Tuning a nanobody against a GP-PDE domain-containing protein

A tyrosine on a strand is the landmark of this site on the target, a GP-PDE domain-containing protein. The site also includes a loop with consecutive glycines, some hydrophobic side chains and a scattering of acidic ones.

Target sequence: MENELLPNGTIVLLDGGNKKLMIYGRRQLLVDDEQSSDEEETTMYDYLGVPYPEGYINPEYTYVFNHSDIVEVIFKGFLNEEEKEFQSILKQA

Starting nanobody (VHH): QLQLVESGGGLVQAGGSMRLSCAASRNSGNWLHGWHRQAPGKQRELVAKIRFRKTNYADSVKGRFTISRDNTKNTVYLQMNSLKVEDTAVYYCAASPNPFDEPYWGQGTQVTVSS

The two are predicted to dock like this:
Amino acid sequence: MENELLPNGTIVLLDGGNKKLMIYGRRQLLVDDEQSSDEEETTMYDYLGVPYPEGYINPEYTYVFNHSDIVEVIFKGFLNEEEKEFQSILKQA
Amino acid sequence: QLQLVESGGGLVQAGGSMRLSCAASRNSGNWLHGWHRQAPGKQRELVAKIRFRKTNYADSVKGRFTISRDNTKNTVYLQMNSLKVEDTAVYYCAASPNPFDEPYWGQGTQVTVSS
């Protein structure tokens, strides 16, 4: 129950920022470009976000962050049985 | 609330090297970080930026400057090689949680390149 990830479509504010972000993905493994070392930059983040209201623009305007970076949940995304089932898969990861 | 403190500036001869450091007061590993500079009588200009492992440089410094970060120390670096007199400026580090927010700025560190 605790530490369940927020559903896609959730709108948040991050610590230190004023721009609204919309959650677009969960459990994102940060995959570096071809210049990166494997051991240094393989990091999993709780969320992938895009700017709100713009949505996805291009990869430069995507953001990864953890649940602990969120200071406000403005709107919680849609929650149904499909989301609950996916949450079970995320917990096994 | 993020505080940024630059260090490493000073006087250096043309052709020399210098490394600037920007220490963040807390974890900012997923933030957009950058270095800017302002020469006397000029507008502040972007020098380099880093986002995760992606870097971008101003044309005037490509091949000479390298931006990097050490997440264990919450520190971003600017390695400046083959310095020229025109690189003389106050260098500021910047950080923001996303590119749409106004960045947090450091106080600046003077770099003076003498001929």

All structures and binding outcomes described here come from computation, and none has been measured. Residues are numbered sequentially along each chain, without an antibody numbering scheme. Every mutation is in the nanobody, whose binding loops are CDR1, CDR2 and CDR3. Each mutant is made from the current lead and compared with it, beginning with the starting design.

What does D101M do in CDR3, where the binder's Asp101 lies against target Gly17, Asn18 and Lys19 and hydrogen bonds to the backbone of Asn18 and Lys19?

Prediction: The modelled interaction gets weaker, and the mutant has no reliable pose. Methionine cannot reproduce the hydrogen bonds of a carboxylate, which probably costs CDR3 its hold on this loop. Asp101 stays.

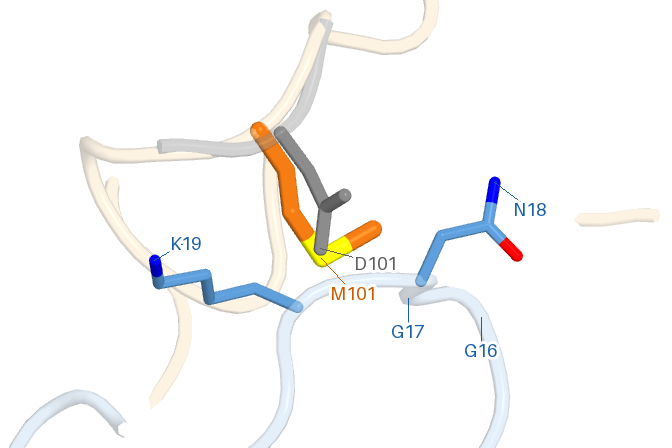
D101M is laid onto the earlier design's pose, with the old side chain gray, the new one orange and target Gly16, Gly17, Asn18 and Lys19 blue. These views use one predicted model apiece and draw its polar contacts as dashes; the text follows the consensus of the predictions, so the two can differ.

How does K54R fare in CDR2, where the binder's Lys54 has no lasting contact with the target?

Prediction: The strength of the modelled interaction is about the same, so Lys54 remains. The arginine just brushes target Pro59, while binder Lys49 gains a salt bridge to target Glu60. A conservative swap at the rim seems to matter little, even with that added pairing.

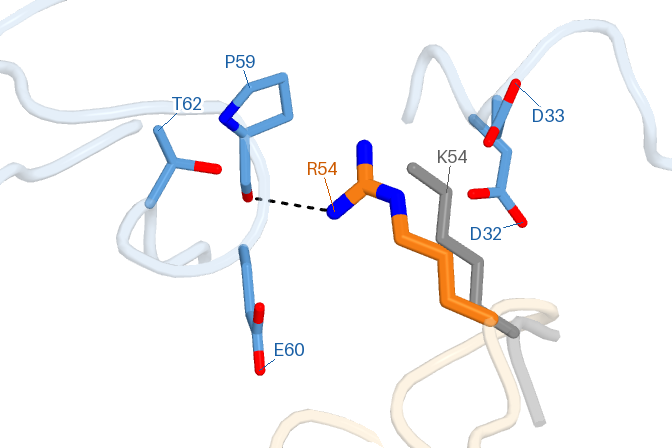
K54R is shown with target Asp32, Pro59, Glu60 and Thr62.

What happens when D101W puts tryptophan in place of the aspartate that bonds to the backbone of target Asn18 and Lys19?

Prediction: This weakens the modelled interaction and is not kept. The nanobody cannot be placed with confidence, plausibly because an indole offers no oxygen to accept hydrogen bonds from the loop.

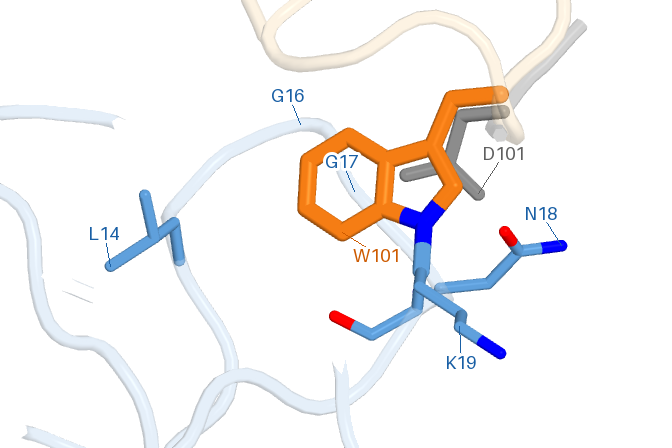
D101W appears beside target Leu14, Gly17, Asn18 and Lys19.

In CDR1, the binder's Asn30 rests on target Tyr45 and hydrogen bonds to target Asp69 and the Val64 backbone. What comes of N30Y?

Prediction: A weaker modelled interaction results, with no dependable pose. Tyrosine carries its polar group much farther out than asparagine does, so it probably cannot make the same close backbone bond. Asn30 is retained.

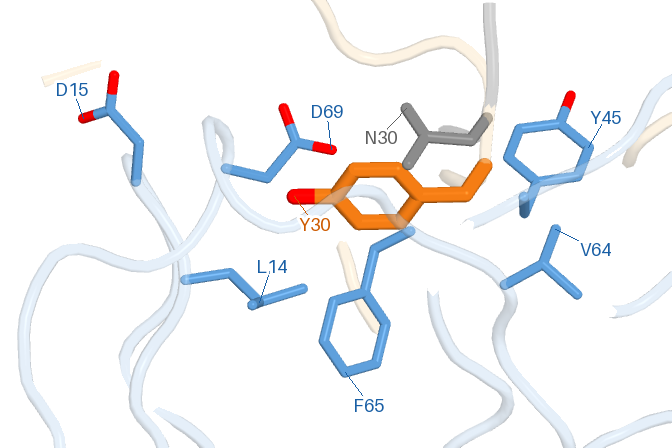
N30Y is drawn with target Tyr45, Val64, Phe65 and Asp69.

What is the effect of P97Y in CDR3, where the binder's Pro97 sits against target Gly16 and Gly17?

Prediction: The modelled interaction loses strength, and the mutation is dropped. No trustworthy arrangement emerges. Glycines let a partner come very near the backbone, and such a close fit may leave too little room for an aromatic ring.

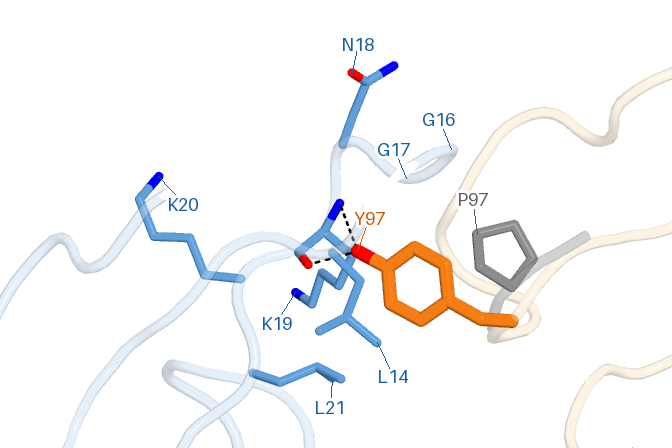
P97Y is shown near target Leu14, Gly16, Gly17 and Leu21.

Next door, the binder's Asn98 touches target Lys19 and Tyr63. How does N98Y compare?

Prediction: With tyrosine, the modelled interaction is weaker, and the current lead stands. The pose is too uncertain to read contacts from, but the ring may be too large for the space beside target Tyr63.

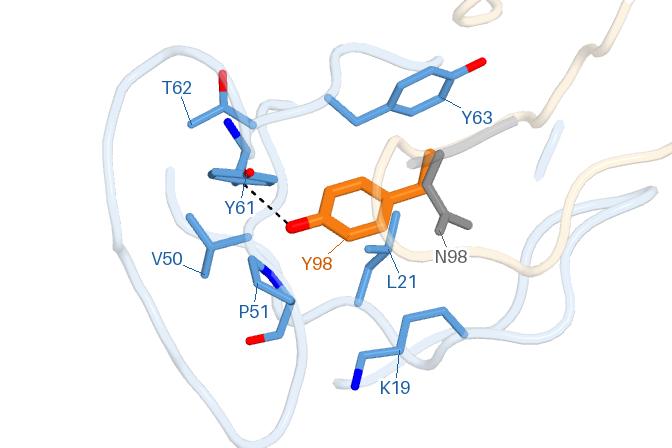
N98Y appears with target Lys19, Leu21, Tyr61 and Tyr63.

What follows from D101G, which removes the side chain lying along target Gly17, Asn18 and Lys19?

Prediction: The modelled interaction weakens, no clear pose is found, and Asp101 stays. Glycine cannot crowd anything, so bulk alone is unlikely to explain the losses at this position. The missing carboxylate is the common thread.

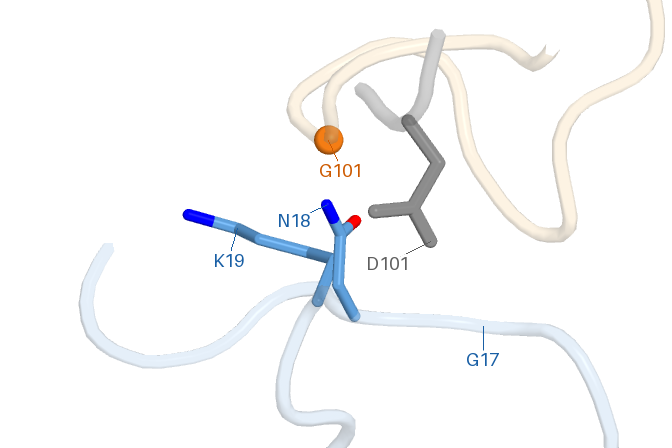
D101G is drawn beside target Gly17, Asn18 and Lys19.

What if P97A trades the proline ring against target Gly16 and Gly17 for a methyl group?

Prediction: The modelled interaction holds about level, and the mutation is not adopted. The pose shifts, with Ala97 touching target Gly16 and bonding through its backbone to target Tyr63. Binder Arg51 gains hydrogen bonds to target Tyr63 and the Val64 backbone, and binder Phe100 reaches target Leu21. However, binder Asn30 lets go of target Tyr45 and Val64, and binder Phe52 also leaves Val64. The gains and losses appear to cancel.

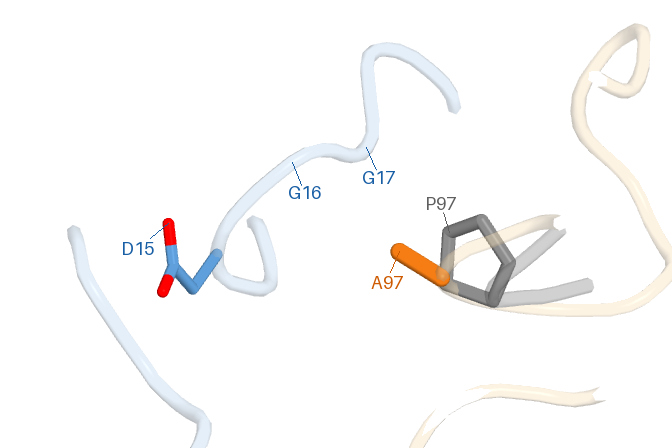
P97A is shown with target Asp15, Gly16 and Gly17.

The binder's Pro99 leans on target Tyr61 and Tyr63. What does P99K bring?

Prediction: The modelled interaction gets stronger, and this mutant becomes the current lead. Lys99 forms a salt bridge with target Glu60, still lies against Tyr61 and makes a backbone hydrogen bond to Tyr63. Binder Asp101 loses its packing against target Lys19 but keeps its hydrogen bonds. The gain may come from both the complementary charge and a backbone freed from the proline ring.

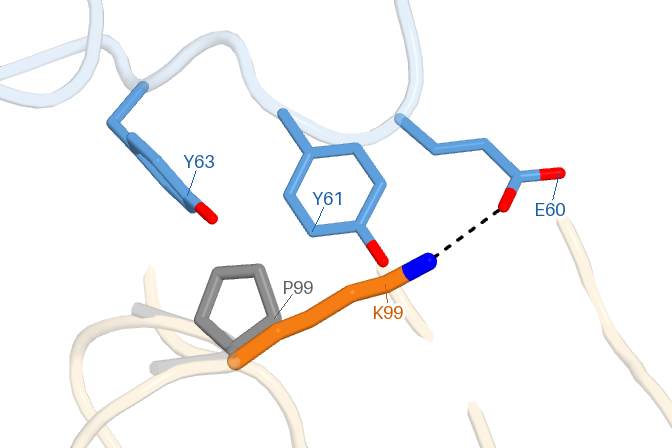
P99K appears beside target Glu60, Tyr61 and Tyr63.

With Lys99 in place, what does D101T do where the aspartate touches target Gly17 and Asn18 and bonds to that loop's backbone?

Prediction: The modelled interaction becomes far weaker, and the mutant, which lacks a credible pose, is set aside. Threonine is small and polar, but its neutral hydroxyl is apparently a poor substitute for a carboxylate.

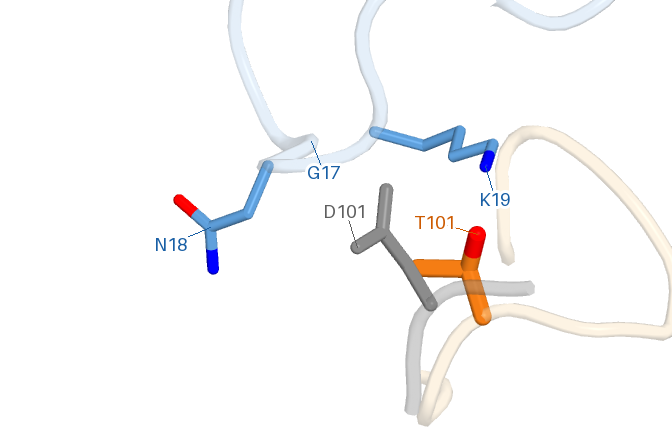
D101T is laid onto the earlier design's pose beside target Gly17, Asn18 and Lys19.

In the current lead, the binder's Asn98 contacts target Tyr63. How does N98T fare?

Prediction: A far stronger modelled interaction makes P99K/N98T the current lead. Thr98 keeps the contact with target Tyr63 and adds target Leu21, while binder Asp101 stops packing against target Asn18. Threonine branches close to the backbone and carries a methyl group, which probably suits a tight, partly hydrophobic space better than an amide or a large ring does.

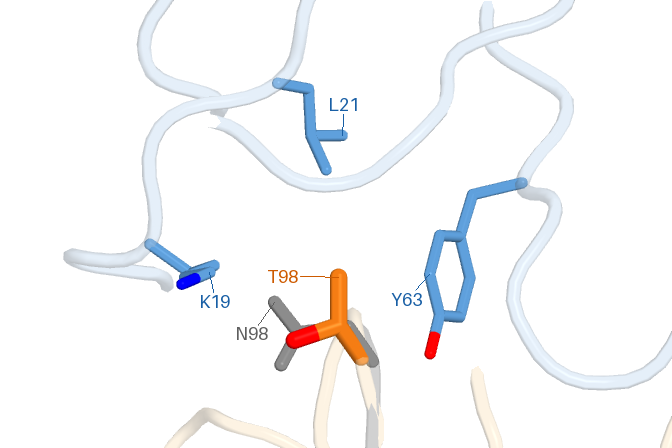
N98T is drawn with target Lys19, Leu21 and Tyr63.

The binder's Leu32, in CDR1, also rests against target Tyr63. What comes of L32I?

Prediction: Little changes in the strength of the modelled interaction, and Leu32 stays. Isoleucine only grazes the tyrosine, which suggests that close packing from this position contributes little.

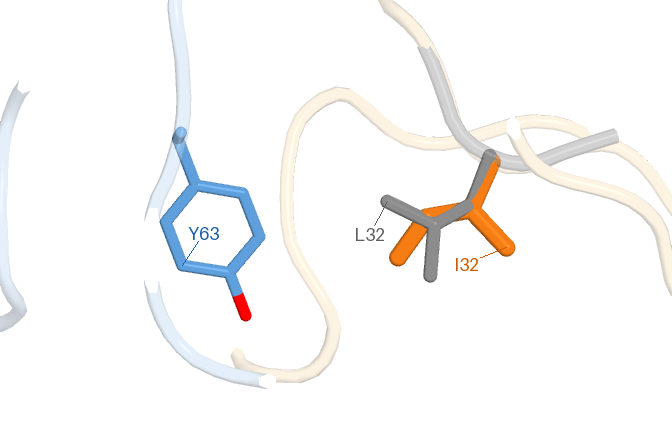
L32I is shown next to target Tyr63.

What happens with F100L, where the binder's Phe100 lies against target Lys19, Pro51 and Tyr61?

Prediction: The modelled interaction gets weaker, so Phe100 is kept. Leucine touches the same target residues, and the contacts alone do not explain the loss.

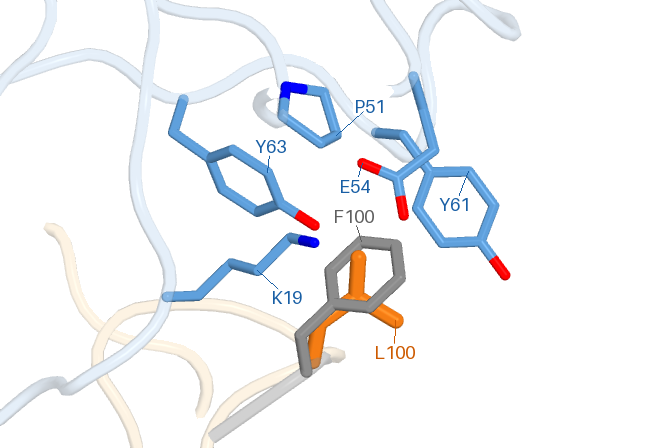
F100L appears among target Lys19, Pro51, Glu54 and Tyr61.

The binder's Asp101 now lies on target Gly17 and still bonds to the backbone of Asn18 and Lys19. What is the effect of D101Y?

Prediction: It leaves the modelled interaction far weaker, with no settled pose, and is rejected. Like methionine, tryptophan, glycine and threonine, tyrosine lacks the compact charged group that this loop's backbone seems to favor.

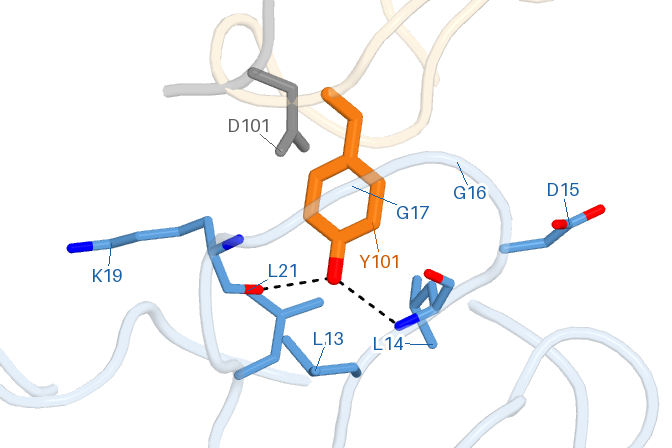
D101Y is drawn with target Leu14, Gly16, Gly17 and Lys19.

What does N30V do, replacing the asparagine that touches target Tyr45 and hydrogen bonds to the backbone of target Val64?

Prediction: The modelled interaction weakens sharply, and Asn30 remains. Val30 packs against both target residues, but the hydrogen bond is gone. Covering a polar backbone group without giving it a partner is probably costly. Together with N30Y, this points to a need for a short polar side chain.

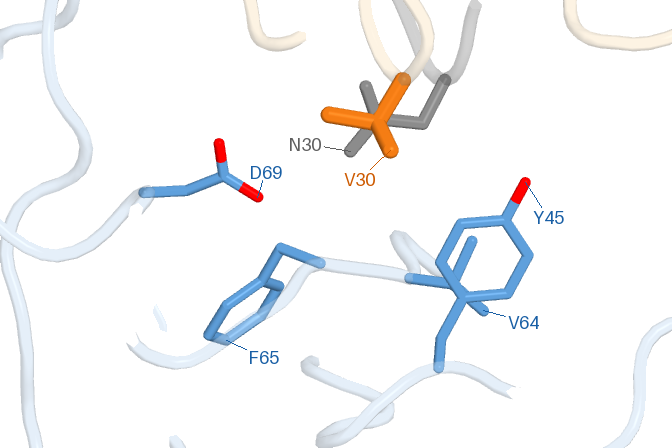
N30V is shown with target Tyr45, Val64, Phe65 and Asp69.

In the current lead, the binder's Pro97 touches target Gly16. How does P97V compare?

Prediction: Valine strengthens the modelled interaction, and P97V/N98T/P99K becomes the current lead. Val97 contacts target Leu14, Gly16 and Gly17, and binder Phe100 gains contact with target Glu54. Valine may reach hydrophobic surface that alanine cannot while avoiding the bulk of tyrosine, although those mutants come from the starting design.

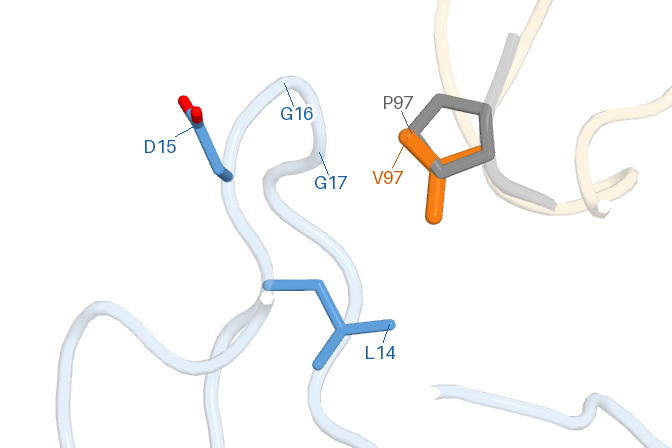
P97V appears beside target Leu14, Asp15, Gly16 and Gly17.

What follows when R53D reverses the charge of the CDR2 arginine that lies against target Asp32?

Prediction: The modelled interaction is essentially unchanged, and Arg53 stays. Asp53 sits near the like charge of target Glu34 without an evident penalty, perhaps because water screens the charges at this edge of the site.

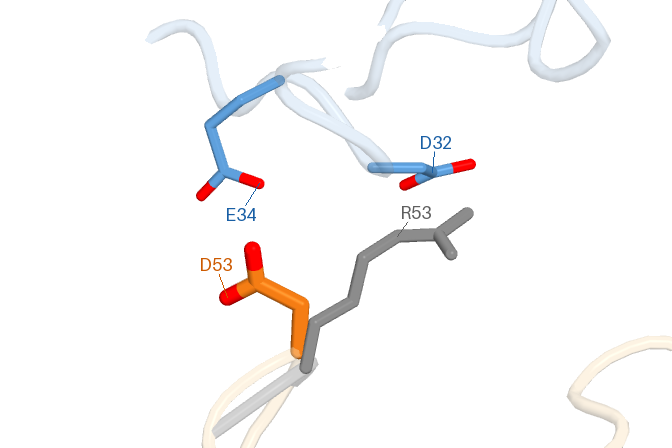
R53D is drawn with target Asp32 and Glu34.

The ring of the binder's Phe100 now meets target Lys19, Pro51, Glu54 and Tyr61. What does F100D bring?

Prediction: The modelled interaction comes out about even, so the current lead stands. Asp100 keeps the contact with target Lys19 and lies near the negative charge of target Glu54, while binder Leu32 gains packing on target Tyr63. Attraction to the lysine might offset the lost ring, but the contacts do not settle why aspartate is tolerated when leucine is not.

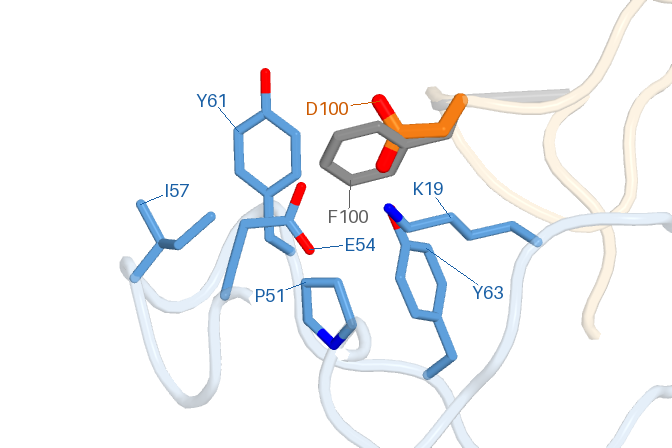
F100D is shown among target Lys19, Pro51, Glu54 and Tyr61.

In CDR2, the binder's Arg51 hydrogen bonds to the backbone of target Glu60 and Thr62 and rests on target Tyr63. What comes of R51Y?

Prediction: There is no clear change in the modelled interaction, and Arg51 is retained. Tyr51 bonds to the backbone of target Val64 instead, and binder Lys99 picks up a bond to the backbone of target Glu60. The new hydrogen bonds seem to compensate for the old.

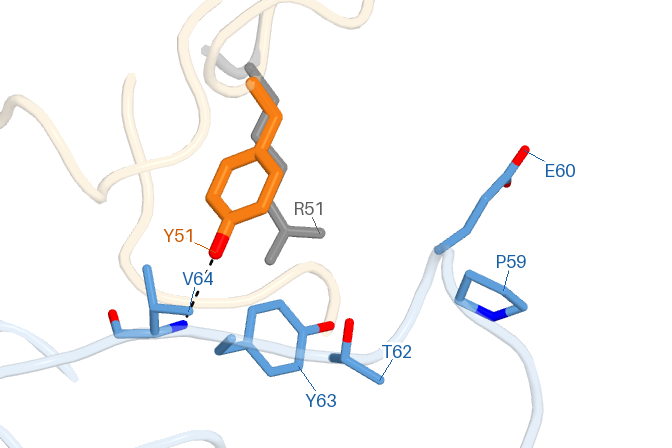
R51Y appears with target Glu60, Thr62, Tyr63 and Val64.

The best design overall is P97V/N98T/P99K. Its modelled interaction is far stronger than that of the starting nanobody, and its interface is predicted with confidence.

Final sequence: QLQLVESGGGLVQAGGSMRLSCAASRNSGNWLHGWHRQAPGKQRELVAKIRFRKTNYADSVKGRFTISRDNTKNTVYLQMNSLKVEDTAVYYCAASVTKFDEPYWGQGTQVTVSS

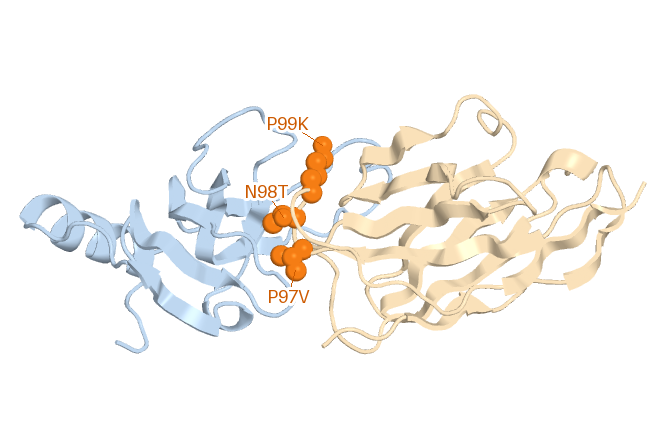
The whole final complex is shown with the target pale blue, the binder pale orange and the side chains changed by P97V/N98T/P99K as orange spheres.

What does this target want from a binder? The predictions favor short polar side chains that bond to its backbone: binder Asp101 at target Asn18 and Lys19, and binder Asn30 at target Val64. Every replacement tried at either position weakens the modelled interaction. In CDR3 they also favor compact branched residues, with Val97 against target Leu14 and the glycines, and Thr98 against target Leu21 and Tyr63. Beside these, they favor a lysine at binder position 99 that can pair with target Glu60.

Binder positions 32, 51, 53 and 54 each tolerate the one substitution tried, without gain. The binder's Arg26, Trp31, Phe52 and Tyr104 also contact the target, but their importance is untested. The predictions argue against tyrosine at binder positions 97 and 98, against leucine at 100, and above all against giving up the backbone hydrogen bonds made by Asn30 and Asp101.